Interviewer: The target is tRNA threonylcarbamoyladenosine biosynthesis protein TsaE, from Rickettsiales.

Its sequence is: MQMLNSQTILNSEEETKNFAKAFAATLKPNNIVLLNGDLGVGKTFFCREIIKYFCGENTSIISPTFNLLQTYKTPHFTIYHCDLYRLKSPEEIYELGLEEALSGNLTLIEWSEIIKHLLPTPLIEVNLKLLDDDKRLCNITNEY

The starting minibinder is: SETERRRKLFRLALKLFKEYVEEVKASGDKEIFEILKEGMSEKGRKLLSELAKRAIARAKALQ

A model of the two together, with the target as the first chain:
Amino acid sequence: MQMLNSQTILNSEEETKNFAKAFAATLKPNNIVLLNGDLGVGKTFFCREIIKYFCGENTSIISPTFNLLQTYKTPHFTIYHCDLYRLKSPEEIYELGLEEALSGNLTLIEWSEIIKHLLPTPLIEVNLKLLDDDKRLCNITNEY
Amino acid sequence: SETERRRKLFRLALKLFKEYVEEVKASGDKEIFEILKEGMSEKGRKLLSELAKRAIARAKALQ
């Protein structure tokens, strides 16, 4: 795929939106997407654009930062959007319910470092880095 | 199917991870207790990541 193992400079929010939607078009059931990058780099925005691609631009999207997990139904699968930034205890990991996502659903995880090693490969990693002038570097890789 | 294999692997890895976490909690080590208590420190996240790596390695060996 043209996006895989490539680096793309995103010069604006509009370019990030278009890139996220192009990326979303490549996703299939059972894909696991890890969003990596520093706080404020645009991980949540990227996830929202993926969700809107499948669910419609008017979809009500709630940040999972405090409740750890939000789900969004499509005609063909459910999107699991997880953010582990505010994880409080290891028990919350067992209680996430991500096993269901692996039954034909799509998983998007922000701040995945703790759980990454428990997840079955392949994993798709979207790596975002802030550059000068509010630009972002985006690198998409697969871990097998 | 590959979907079933991946789901079963995750289920086993998660089960082992839970067991490993409970074993270290049961050790009675005060330092481990402080590392894992509510609000998870950087050391706690690191410990959990190490236990996760052990869990997936063991799960793969058991398949």

Designer: All the structures and binding changes we discuss are computational predictions, not experimental observations.

Interviewer: The first mutant combines K18F and K53Y in the binder. What happens?

Designer: K18, on the binder's first helix, rests against target Y94, and K53, on its third helix, against target H117. Computed binding goes down sharply. F18 reaches target P90, E91 and Y94, and Y53 stays on H117, but binder F17 loses Y94 and binder R45 loses target I114. The added rings may disturb nearby packing, though neither can be blamed alone.

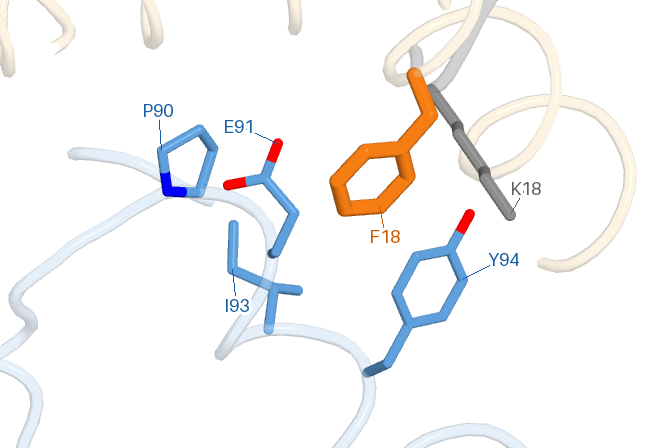
K18F near target P90, E91 and Y94, with the old side chain gray, the new one orange and target residues blue. Only one of the repeated predictions is pictured each time, with dashes for its possible hydrogen bonds; the text counts only contacts that most of the models share.

Interviewer: What about R6F, on the first helix?

Designer: R6 hydrogen-bonds to the backbone of target N30, P120 and T121, and lies against P120. Predicted binding is weaker. Phenylalanine keeps the P120 contact, but its side chain cannot donate those hydrogen bonds, which probably explains the loss.

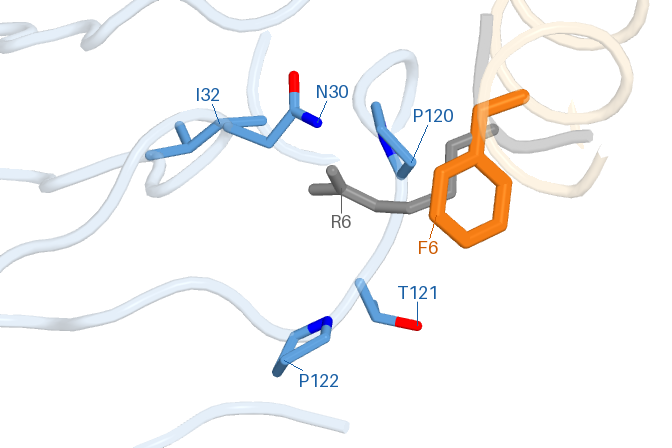
R6F beside target N30, P120 and T121.

Interviewer: And F10I, one turn further along?

Designer: F10 sits among target L98, E99, L102, L118, L119 and P120. The substitution brings a large predicted loss. Isoleucine reaches only L102 and P120, and binder R6 loses its hydrogen bonds to target P120 and T121. A shorter, branched side chain seems unable to fill this mostly hydrophobic pocket.

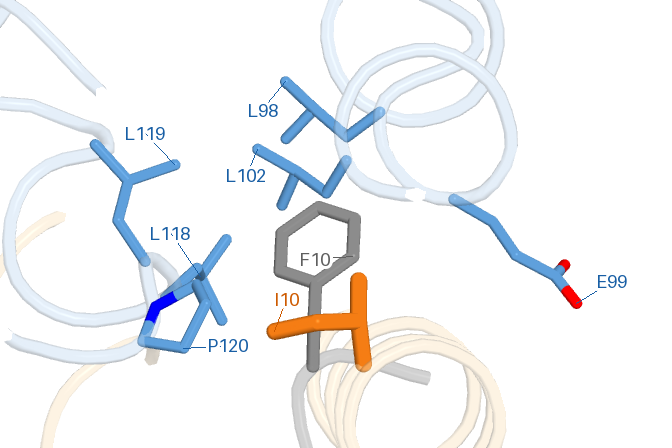
F10I among target L98, L102, L118 and P120.

Interviewer: How does E38D fare?

Designer: E38 lies in a binder loop and has no lasting contact with the target. Computed binding is essentially unchanged. Aspartate only grazes target K88, so shortening this side chain while keeping its charge appears to matter little. The starting sequence remains the working design.

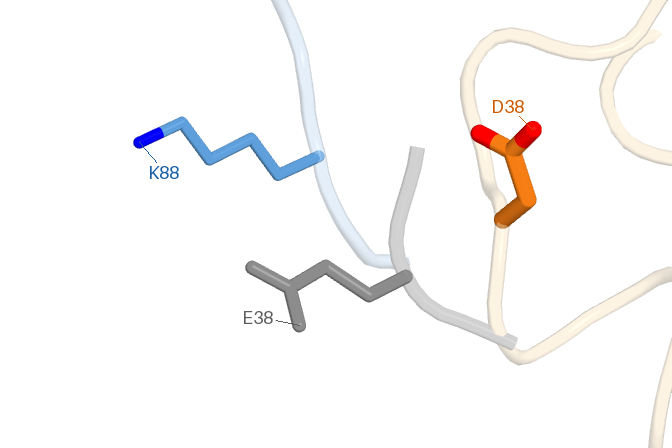
E38D near target K88.

Interviewer: What do F17E and R45Y do together?

Designer: F17, on the first helix, nestles against target I93, Y94 and L118. R45, on the third, hydrogen-bonds to the backbone of target Y85 and touches I114. The pair is strongly disfavored by the calculation. The binder cannot be placed reliably, so its new contacts are unknown. Putting a charge against a hydrophobic patch is a plausible cost, but losing the arginine may also contribute.

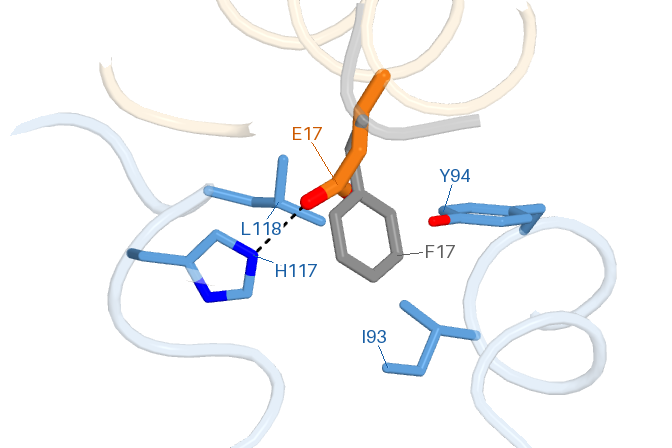
F17E with target I93, Y94, H117 and L118.

Interviewer: And G39Y with A52N?

Designer: Binder loop residue G39 just brushes target K88, while A52, on the third helix, meets target L118. Predicted binding is much weaker. No dependable bound arrangement emerges, so contacts cannot explain the result. Either larger side chain might crowd the interface.

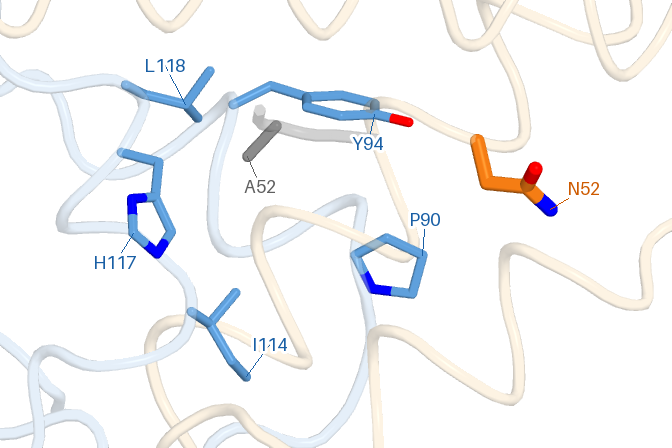
A52N laid onto the earlier design's pose, near target I114, H117 and L118.

Interviewer: Back at binder position 18, what does K18I do?

Designer: It replaces the lysine lying along target Y94, and is expected to hurt. Isoleucine makes only glancing contact with target E91 and Y94, and binder F17 loses target I93 and Y94 while gaining P90. Both mutants at position 18 take F17 off Y94, suggesting that a flexible lysine accommodates this packing better.

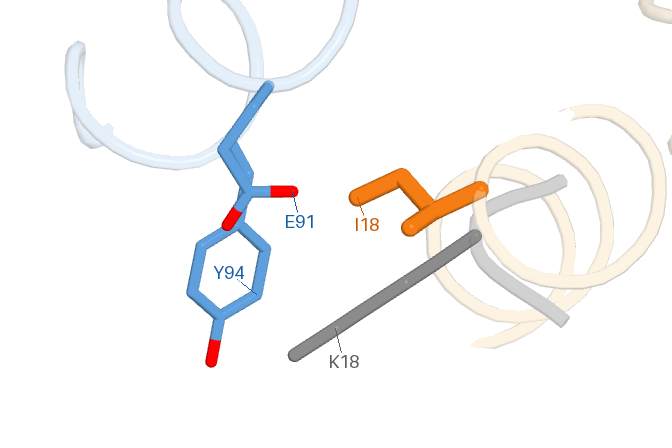
K18I beside target E91 and Y94.

Interviewer: What about T3N, near the binder's N-terminus?

Designer: T3 forms a hydrogen bond with target N30. The calculation shows no real preference between the two designs. Asparagine rests against N30 without that bond, binder E22 gains a hydrogen bond to target Y94, and binder R7 loses its salt bridge to target E99. These changes may be minor or may cancel out, and T3 stays.

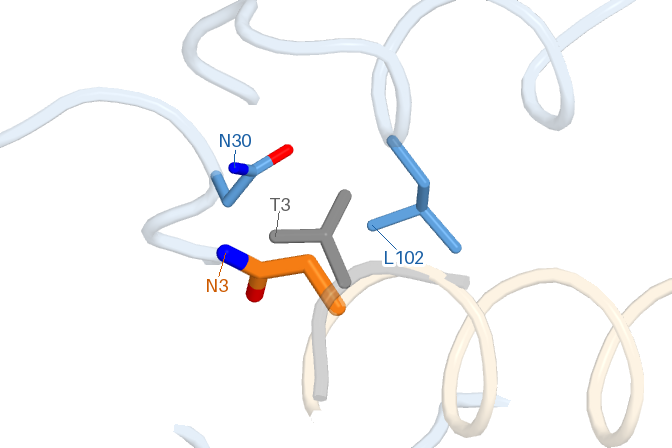
T3N near target N30 and L102.

Interviewer: And L51V, on the third helix?

Designer: L51 makes no consistent contact with the target. Predicted binding stays about level, and the substitution is not kept. Valine is likewise out of contact, which probably explains the tolerance. Binder R7 again loses its salt bridge to target E99, hinting that this bridge is dispensable.

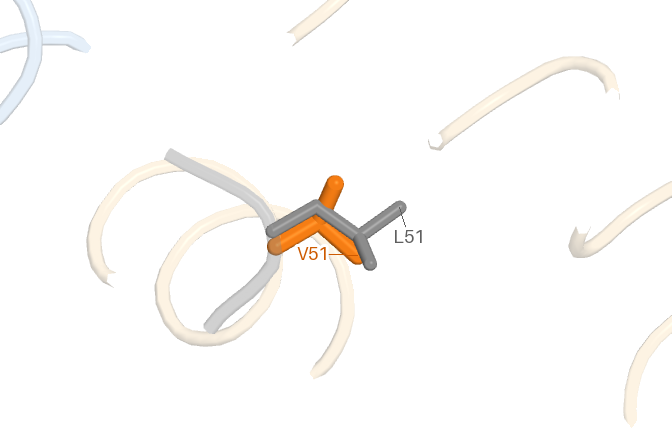
L51V, with no target residue close enough to be drawn.

Interviewer: How about L48E, on the same helix?

Designer: L48 lies against target P90 and I114. Computed binding drops steeply. Glutamate touches the same residues, but a carboxylate probably pays heavily for shedding water beside these nonpolar groups. Binder R7 and R11 also lose their salt bridges to target E99, and binder R45 its hydrogen bond to target Y85.

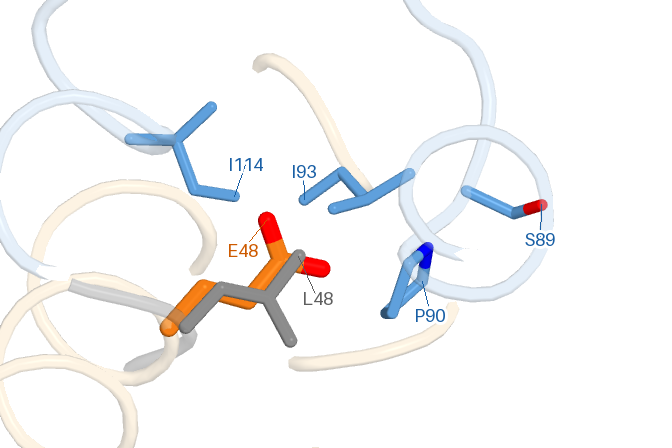
L48E with target S89, P90, I93 and I114.

Interviewer: What comes of pairing R7Y with L36R?

Designer: Binder R7 touches target L102, forms the salt bridge with E99 and hydrogen-bonds to S103. L36, on the binder's second helix, has no stable contact. The result is a predicted loss. Tyrosine retains only packing against E99, R36 stays out of contact, and binder T3 and R6 lose their hydrogen bonds to target N30. That end of the first helix may be loosened, although the two substitutions cannot be separated.

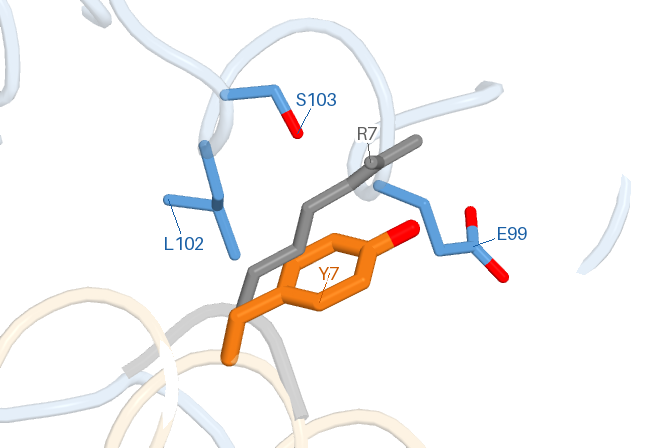
R7Y beside target E99, L102 and S103.

Interviewer: And R6N with V21L?

Designer: R6 bonds to the target backbone at N30, P120 and T121, and V21, further along the first helix, touches target P90. The calculation disfavors this mutant. L21 keeps the P90 contact, while N6 merely leans on P120. Asparagine is probably too short to reproduce arginine's hydrogen bonds, which fits R6F, but a cost from V21L remains possible.

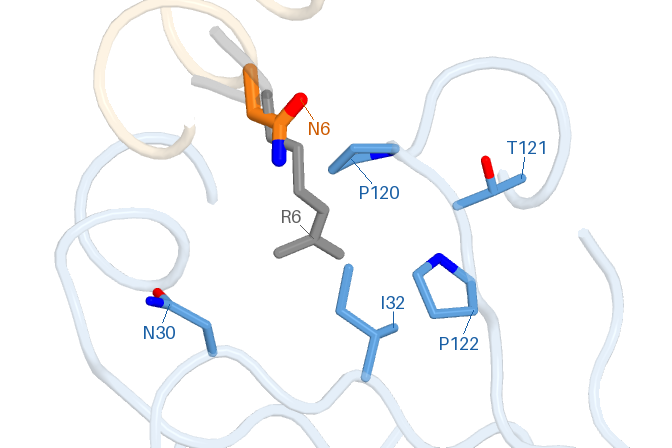
R6N near target N30, P120 and T121.

Interviewer: What about F10H with V21M?

Designer: F10 occupies the target's leucine-rich pocket, and V21 meets target P90. Together the substitutions are expected to hurt badly. The modelled complex is too uncertain to give new contacts. A smaller, more polar ring may suit the pocket poorly, in line with F10I, though methionine's share is unknown.

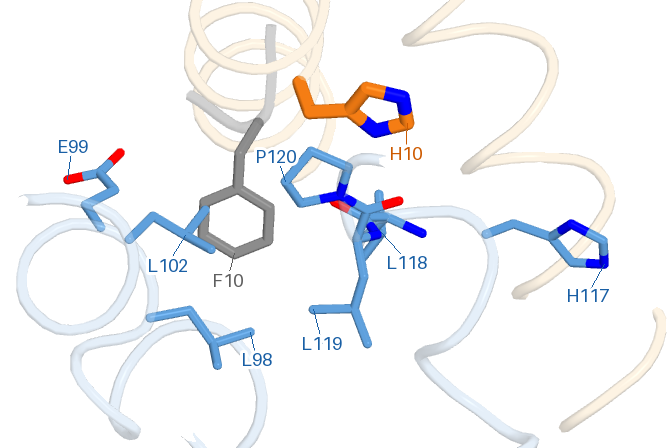
F10H among target L98, L102, L118 and L119.

Interviewer: What does I56M do?

Designer: I56, on the third helix, touches target H117. Computed binding goes up, and this mutant becomes the working design. Methionine contacts target L118 instead, while binder A52 picks up H117. Its longer, unbranched side chain probably reaches the hydrophobic surface more easily.

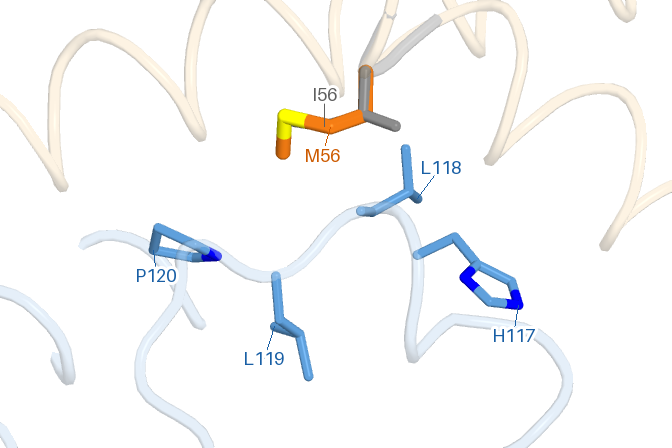
I56M beside target H117, L118 and L119.

Interviewer: On that background, how does L48K fare?

Designer: It replaces the leucine against target P90 and I114, and predicted binding is weaker. Lysine keeps both contacts, but binder M40 trades target L87, K88 and S89 for Y85. Since either charge is disfavored at position 48, the site appears to prefer a nonpolar side chain.

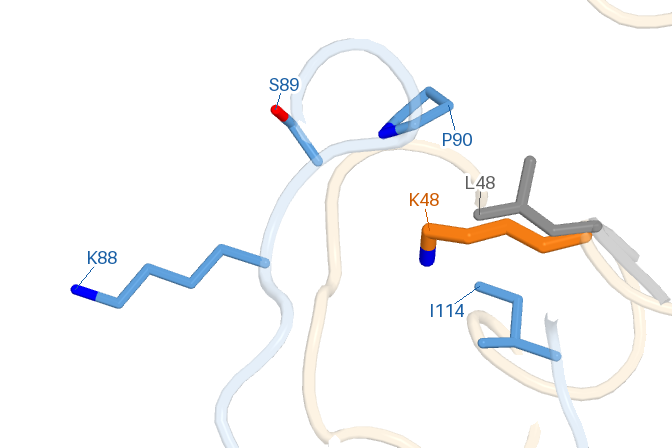
L48K with target K88, S89, P90 and I114.

Interviewer: And T3E together with G39P?

Designer: T3 hydrogen-bonds to target N30, and G39 only skims target L87 and K88. The pair gives a predicted gain, so both join I56M in the working design. E3 keeps a hydrogen bond to N30 and rests against it and target S103. P39 settles onto target L87, K88 and S89, as binder M40 gives up K88 and S89. Binder R45 gains a salt bridge to target E113, while R7 loses its own to target E99. Proline may stiffen the loop and glutamate may add reach, but neither is assessed alone.

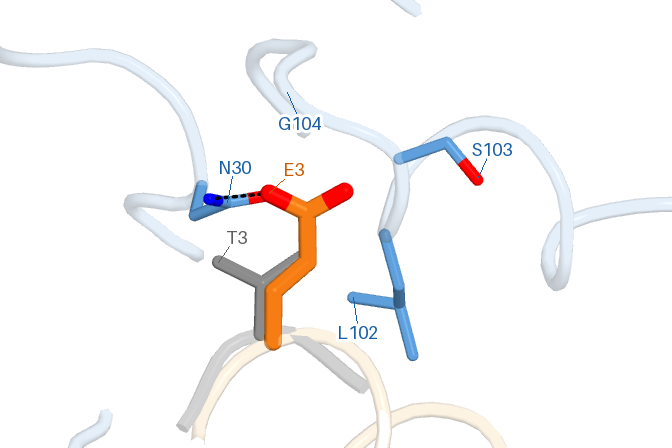
T3E near target N30, S103 and G104.

Interviewer: What happens with R7M and P39G?

Designer: Binder R7 now lies against target L102 and S103, and P39 against target L87, K88 and S89. Computed binding goes down a long way. Methionine keeps the arginine's contacts and adds target E99, whereas glycine scarcely reaches K88. Binder R6 also loses its bond to target N30, and binder F10 its contact with target L119. A looser loop and a shifted first helix could both contribute.

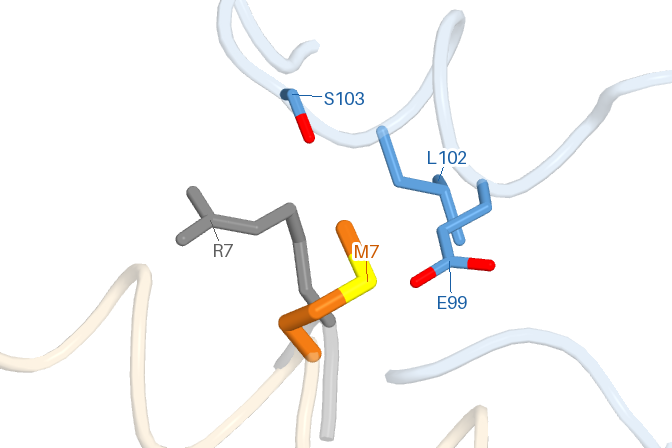
R7M beside target E99, L102 and S103.

Interviewer: How about L9F with F17S?

Designer: On the first helix, L9 lightly brushes target P120, and F17 covers target I93, Y94 and L118. This mutant is disfavored by the calculation. F9 finds no lasting contact. S17 hydrogen-bonds to Y94 and still touches L118, but loses I93, and binder R6 loses its bonds to target P120 and T121. The new polar contacts may not repay the lost ring, though L9F could share the blame.

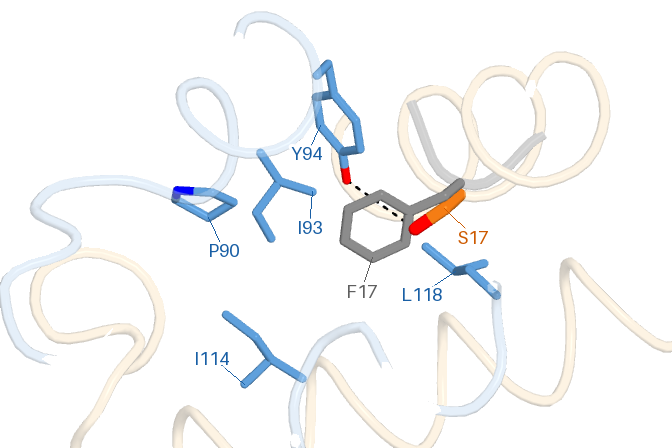
F17S among target I93, Y94 and L118.

Interviewer: And F17V by itself?

Designer: It removes the same ring from target I93, Y94 and L118, and the outcome is a predicted loss. Valine reaches only L118. Hydrophobic character alone seems insufficient here, and every mutant at position 17 is consistent with a need for a large nonpolar side chain.

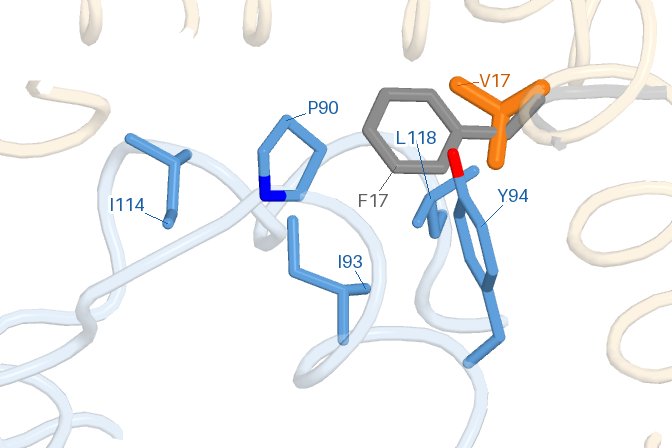
F17V among target I93, Y94 and L118.

Interviewer: Which design ranks highest overall?

Designer: The one carrying T3E, G39P and I56M. Its predicted binding is far stronger than that of the starting design, and its interface is modelled with confidence.

Its sequence is: SEEERRRKLFRLALKLFKEYVEEVKASGDKEIFEILKEPMSEKGRKLLSELAKRAMARAKALQ

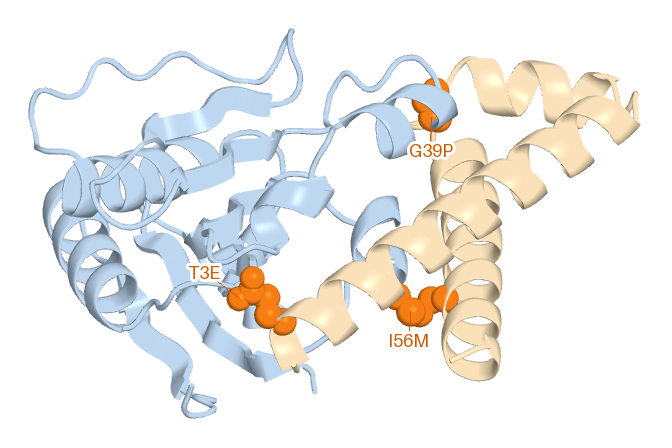
The whole final complex, with the target pale blue, the binder pale orange and the side chains of T3E, G39P and I56M as orange spheres.

Interviewer: So what does this target want from a binder?

Designer: The predictions favor a hydrophobic center supplied by the binder's first and third helices. That means phenylalanine at 10 for the pocket around target L98, L102 and L118, phenylalanine at 17 across target I93, Y94 and L118, leucine at 48 against target P90 and I114, and methionine at 56 reaching target L118 and L119.

Around that center, they favor arginine at 6 for hydrogen bonds to the target backbone, and lysine at 18 along target Y94. Glutamate at 3, by target N30, and proline at 39, against the target loop from L87 to S89, are favored as a pair. Binder R7, R45 and A52 look worth keeping, though the evidence comes only from double mutants, while positions 38 and 51 tolerate conservative substitutions.

The calculations argue against shrinking either phenylalanine, placing a charge at 48, giving up the hydrogen bonds from 6, or swapping the lysine at 18 for a bulky hydrophobic residue.